# Changing a minibinder against DNA polymerase epsilon subunit 2

The target is DNA polymerase epsilon subunit 2, from unclassified Caudoviricetes.

Target sequence: MAKQGGWTKGRRGEKQLNFKAKCDKCGREFYPREKELMLLKGCIIIRGFECRCGAQYVTVVTDNELRREMSQLQDLLEEFKKIQYSNRYEVKEQLKIHGFVPQDIQDRVNKKEHDYLDAITELRRDIAVHGKELKEKYKSYIQ

Starting binder: QKLAEEFAKLLEKIKKEAQTMSHKKSDKLHDEYLEALEELDENRGKFSSDERREFQEMFSEIESYLYAYFQ

Folding the sequences together gives this model.
Amino acid sequence: MAKQGGWTKGRRGEKQLNFKAKCDKCGREFYPREKELMLLKGCIIIRGFECRCGAQYVTVVTDNELRREMSQLQDLLEEFKKIQYSNRYEVKEQLKIHGFVPQDIQDRVNKKEHDYLDAITELRRDIAVHGKELKEKYKSYIQ
Amino acid sequence: QKLAEEFAKLLEKIKKEAQTMSHKKSDKLHDEYLEALEELDENRGKFSSDERREFQEMFSEIESYLYAYFQ
Repeated sequence: MAKQGGWTKGRRGEKQLNFKAKCDKCGREFYPREKELMLLKGCIIIRGFECRCGAQYVTVVTDNELRREMSQLQDLLEEFKKIQYSNRYEVKEQLKIHGFVPQDIQDRVNKKEHDYLDAITELRRDIAVHGKELKEKYKSYIQ
Repeated sequence: QKLAEEFAKLLEKIKKEAQTMSHKKSDKLHDEYLEALEELDENRGKFSSDERREFQEMFSEIESYLYAYFQ
């Protein structure tokens, strides 16, 4: 499913961003519409927005692998939500039954959540590093 | 408690910067976000599960501004 974090559908996959940008070339303030700026050989997609003065601002450069990683993060976040719900239910049932949560159950629940949290953080870091590397690699196209 | 509060303030600062991003701040913002992720990883044992969960939600919010869109 497409992420809905503060955008509206635009022309050819454009996204209305929920912040006001200020152009450092002409000083104009505007609410940018994020879009594909370039599609390069090797499925490299440069996305960003433009000021009406012509200045371009890149948000992200992606390749197939980075897009796959971003999709994996969404899947992992959804899995984590399901694990949180399942763990909360189990803890609640143990409290009903015993008035406390047995330590072995608490330890298992905690370890599972911590493993997911660690994996999510690692994937976010990999995505951030990969995105930074792509921006640097394709810097000559961004100006 | 104090560490978690300071980290939450850092993430809120990064979010506000992402919401008012200028061209010249884009690379700096990306570096700040990467440093925040490294800081969370370095201190993961010092935060409760609830605090770590809250931080992940803040990361998702920042990423929606930083990357603009997951495809």

All structures and binding outcomes here were computed, not measured.

## Helix 4 and the binder's tail

The first mutant, R52Q, had lower predicted affinity than the starting design. In binder helix 4, Arg52 had lain against target Leu117 and formed a salt bridge with target Asp118. Neutral glutamine kept only the leucine contact, suggesting that the charge pair mattered.

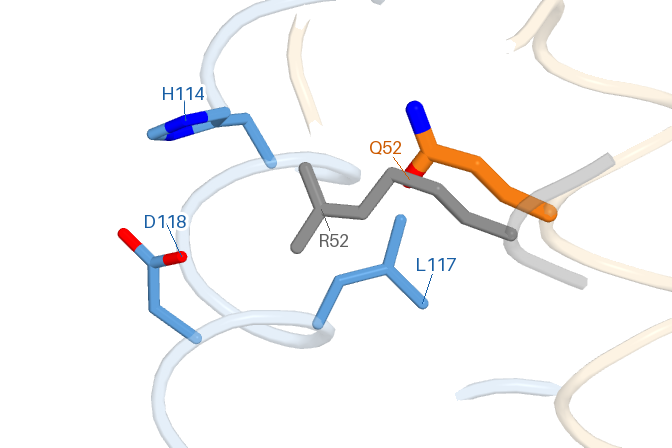
R52Q beside target His114, Leu117 and Asp118, with the old side chain gray, the new one orange and target residues blue. Throughout, dashed lines are the polar contacts of just the one model drawn; some don't hold up in repeat predictions, and the text doesn't count them.

E63N+Y67K+F70Y left predicted affinity about level. Binder Glu63 had paired with target Arg124, while binder Tyr67 had touched target Met70 and Ile127. The mutant docked differently, its new side chains meeting target Val101, Phe100 and Gly99, so it said little about the original site. The starting design stayed.

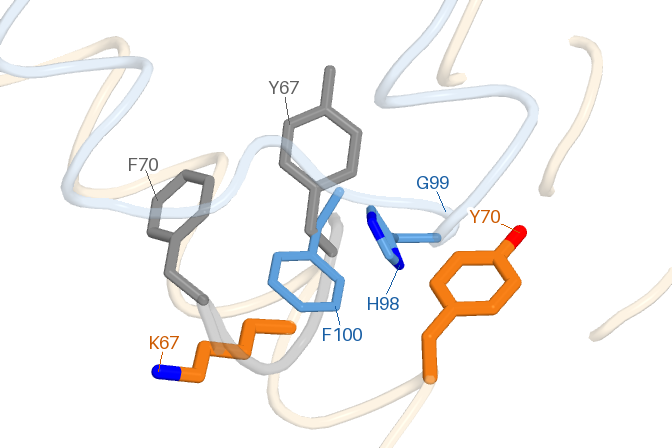
F70Y and Y67K near target His98, Gly99 and Phe100, with the old binder laid onto the new pose.

## Helix 2 and the target's strands

K24E also made no real difference to the prediction and was not kept. Lys24, in binder helix 2, had only grazed target Asp24, and glutamate found no lasting partner. Reversing the charge probably cost little because the position was so loosely engaged.

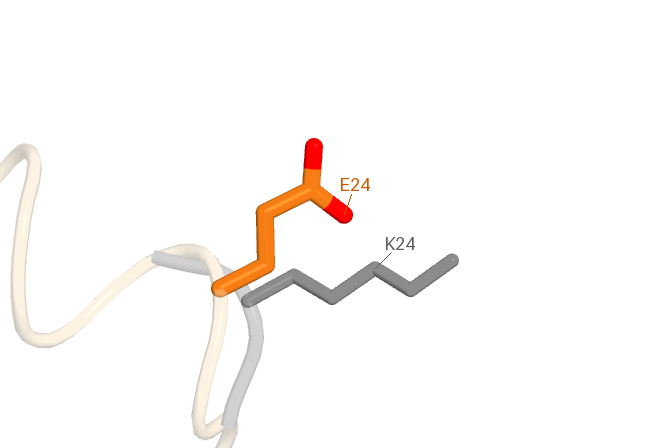
K24E, with the old binder laid onto the new pose and no target residue close enough to draw.

With M21P, predicted affinity was higher, making this the best design so far. Binder Met21 had rested on target Phe19, whereas proline settled against target Ala21, Phe49 and Tyr57. Binder Gln19 took up the Phe19 contact, and binder His23 gained hydrogen bonding to target Asp24. The compact, rigid ring plausibly fitted this aromatic patch better than a flexible methionine.

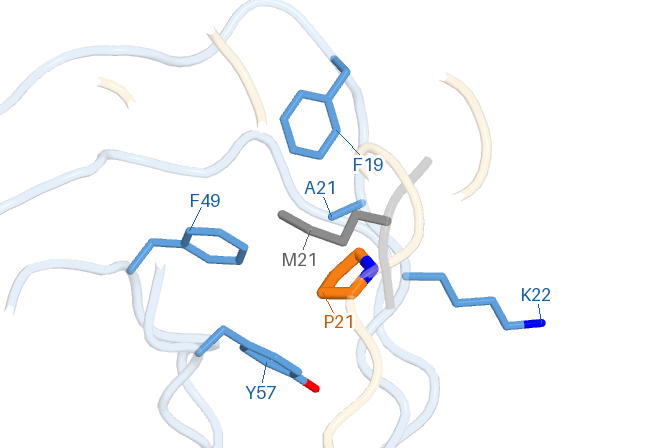
M21P among target Phe19, Ala21, Lys22, Phe49 and Tyr57.

## Helices 3 and 4 along the target's helices

E38N came out even in the prediction and was set aside. At this position in binder helix 3, both glutamate and asparagine merely brushed target Arg125, so there was apparently little to lose.

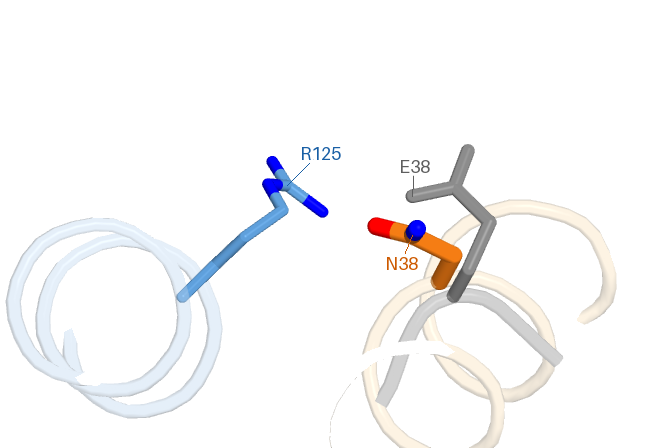
E38N next to target Arg125.

A18V+L34Y+Y67F fell far behind in the prediction. Binder Val18 stayed as marginal as the alanine, and Tyr34 retained the leucine's contacts with target Ala128 and Val129. Binder Phe67, however, left the patch of target Val60, Met70 and Ile127 that tyrosine had covered. Binder His30 also lost its hydrogen bond to the backbone of target Ala128. Either disturbance could have contributed.

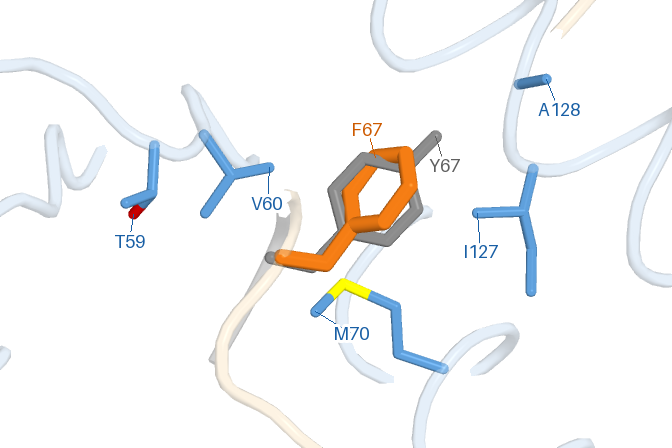
Y67F near target Val60, Met70 and Ile127.

Predicted affinity was also much lower for D31E+L37K+F59I, which yielded no reliable pose. Binder Asp31 had paired with target Lys132, and binder Leu37 and Phe59 had both leaned on target Arg124. A lysine beside that arginine might be repelled, but no single change could be blamed.

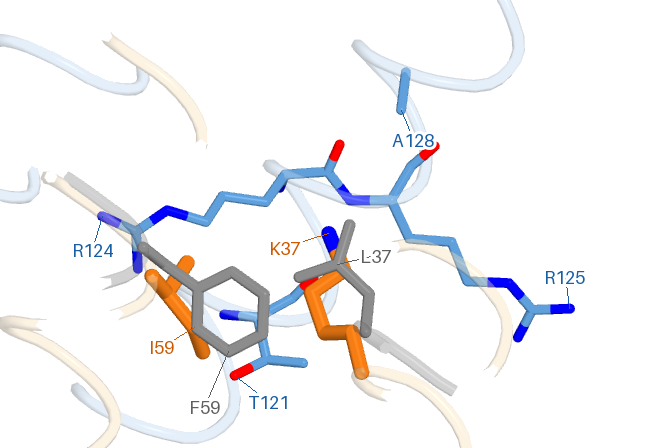
L37K and F59I near target Arg124 and Arg125, with the mutant laid onto the earlier design's pose.

Q56N+S60D+Y69F came out ahead in the prediction and became the best design so far. In binder helix 4, the shorter Asn56 preserved glutamine's contact with target Leu117 and hydrogen bond to target Arg124, and also bonded to that arginine through a backbone interaction. Asp60 replaced serine's hydrogen bond to Arg124 with a salt bridge. In the binder's tail, Phe69 reached target Leu73 as well as Met70. Each change made chemical sense, but none was tested alone.

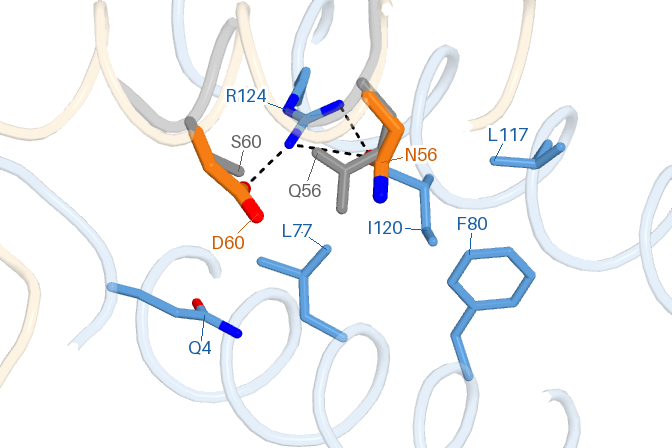
Q56N and S60D near target Leu117, Ile120 and Arg124.

## The patches around target Phe19 and Asp118

For Q19K+S22M+Y67F, predicted affinity dropped sharply. Binder Lys19 made weaker contact with target Phe19 than glutamine had, and Met22, like the serine before it, hardly reached the target. Binder Phe67 again withdrew from target Val60 and Met70. The repetition hinted that tyrosine's hydroxyl helped position the ring, although other changes accompanied it both times.

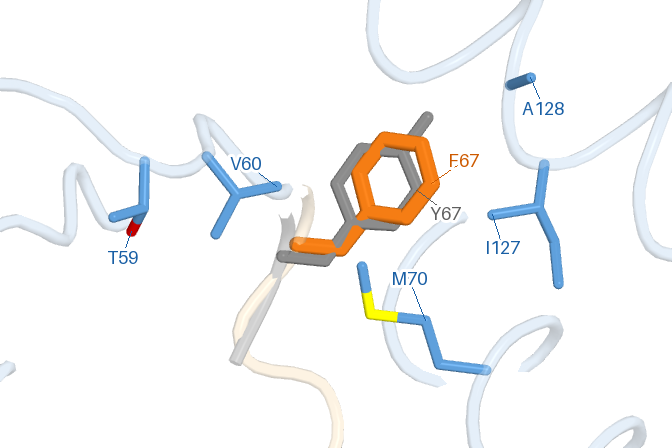
Y67F beside target Thr59, Val60, Met70 and Ala128.

R52F alone put the binder far behind in the prediction. The new ring touched target His114 and Leu117 but could not form a salt bridge with target Asp118. As with glutamine, nonpolar contact seemed a poor substitute for the positive charge.

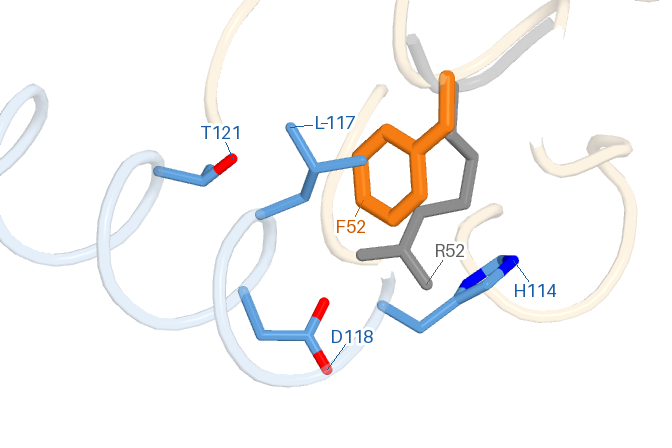
R52F beside target His114, Leu117 and Asp118.

Q19K by itself left predicted affinity essentially unchanged and was not carried forward. At the end of binder helix 1, lysine lay against target Phe19 just as glutamine had. This pointed to S22M, Y67F or the combination as the source of the earlier triple mutant's decline.

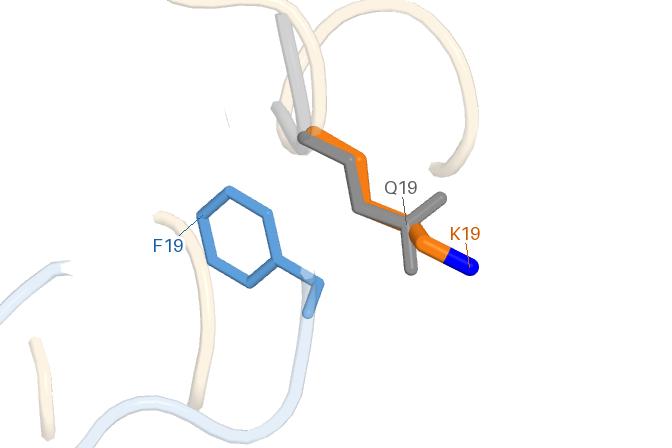
Q19K against target Phe19.

L34E+E38Y+R52K had much lower predicted affinity. Binder Lys52 preserved the salt bridge to target Asp118. In binder helix 3, Glu34 gained a bridge to target Lys132 but gave up leucine's contact with target Ala128, while Tyr38 lost the bridge that glutamate had by then formed with target Arg125. Binder His30 again lost its hydrogen bond to target Ala128. Poorer seating of helix 3 was one plausible cause, though lysine was not shown to be harmless.

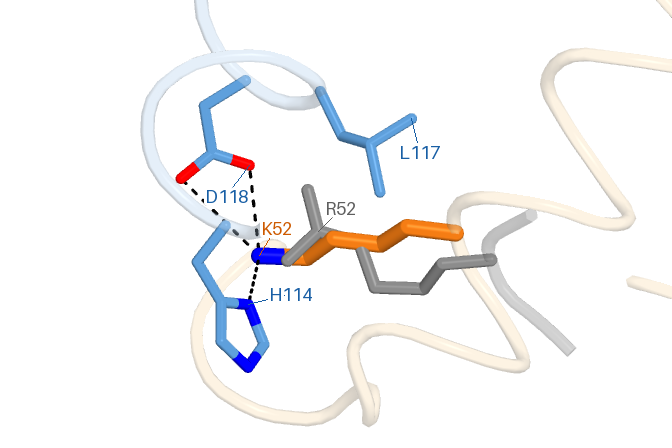
R52K near target His114, Leu117 and Asp118.

T20D+K24R+R44K raised predicted affinity and took over as the best design so far. Binder loop position 20 remained without a stable partner, and Lys44 in helix 3 kept arginine's salt bridge to target Asp118. Binder Arg24 now lay against target Phe49, an aromatic partner well suited to arginine's flat, charged tip. Binder Lys25 also paired with target Asp24 as binder His23 let go of it. This rearrangement around helix 2 may have explained the gain, but the changes were not separated.

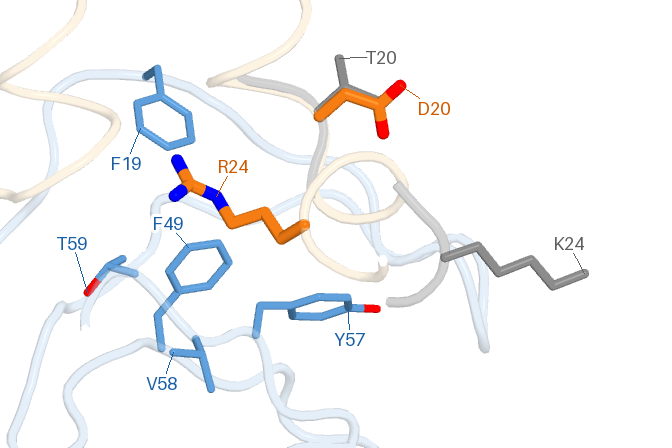
K24R and T20D near target Phe19, Phe49 and Tyr57, with the old binder laid onto the new pose.

## Helix 4 opposite target Glu113 and Leu117

The prediction placed K25V+R52F+R53Q far behind. Each change removed a positive binder side chain and its salt bridge: Lys25 to target Asp24, Arg52 to target Asp118, and Arg53 to target Glu113. Since R52F had been costly alone, the result could not establish the value of the other pairs.

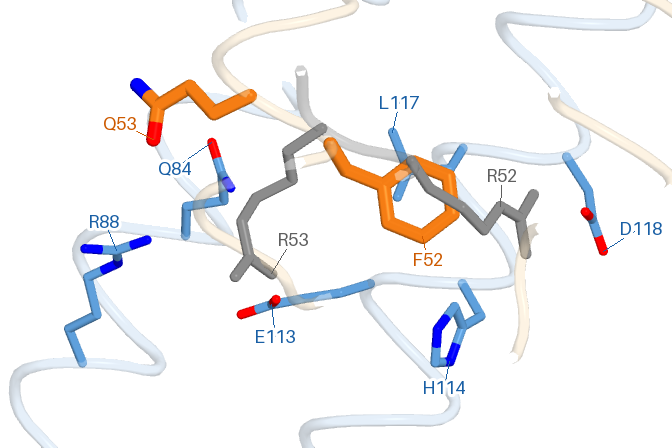
R52F and R53Q near target Glu113, Leu117 and Asp118.

S22N+R53L+D60Y likewise had far lower predicted affinity. Binder Asn22 kept serine's contact with target Asp24. Binder Leu53 traded the bridge to target Glu113 for contact with target Phe80 and Leu117. Binder Tyr60 met target Leu77, replacing an aspartate that by now only skimmed Leu77 and Arg124. The added nonpolar contacts apparently did not offset the lost charges or extra bulk.

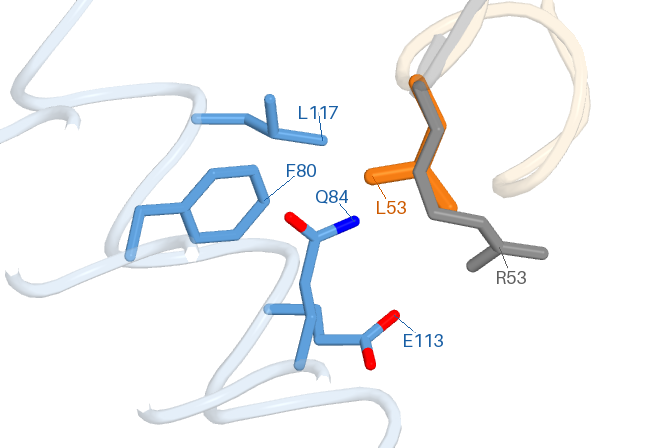
R53L among target Phe80, Gln84, Glu113 and Leu117.

R53N+N56Y+Y67L came out far behind in the prediction, with no dependable pose. It replaced the binder side chains that had engaged target Glu113, Arg124 and the Val60, Met70 and Ile127 patch. Without a trustworthy structure, their separate effects remained unknown.

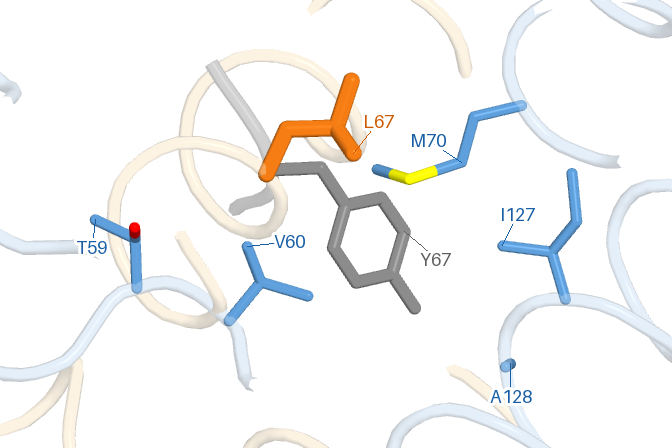
Y67L near target Val60, Met70 and Ile127, with the mutant laid onto the earlier design's pose.

## What the predictions favor

The best design overall carried M21P, Q56N+S60D+Y69F and T20D+K24R+R44K. Its predicted affinity was far higher than the starting design's, and its interface was modelled with confidence.

Final binder: QKLAEEFAKLLEKIKKEAQDPSHRKSDKLHDEYLEALEELDENKGKFSSDERREFNEMFDEIESYLYAFFQ

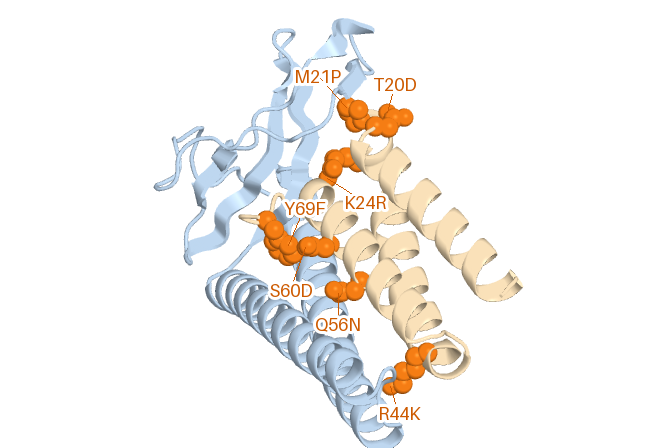
The whole final complex, with the target pale blue, the binder pale orange and side chains that differ from the start as orange spheres.

Single changes gave the clearest guidance. The predictions favor proline at binder position 21, against target Phe49 and Tyr57, and arginine at 52, paired with target Asp118. The changes tried alone at binder positions 19, 24 and 38 mattered little.

Combined changes and the final structure gave more tentative guidance. They favor positive binder residues at 25, 44 and 53, facing target Asp24, Asp118 and Glu113, and acidic ones at 31 and 63, facing target Lys132 and Arg124. That arginine also suits hydrogen bonding from binder Asn56 and nonpolar support from Leu37 and Phe59. Binder His30 and Leu34 belong against target Ala128, Arg24 against target Phe49, and Tyr67 and Phe69 on the nonpolar surface around target Met70.

The predictions argue against neutralizing binder Arg52 and, less firmly, against trading other salt bridges for nonpolar contact, unseating binder His30 or replacing Tyr67 in this pose.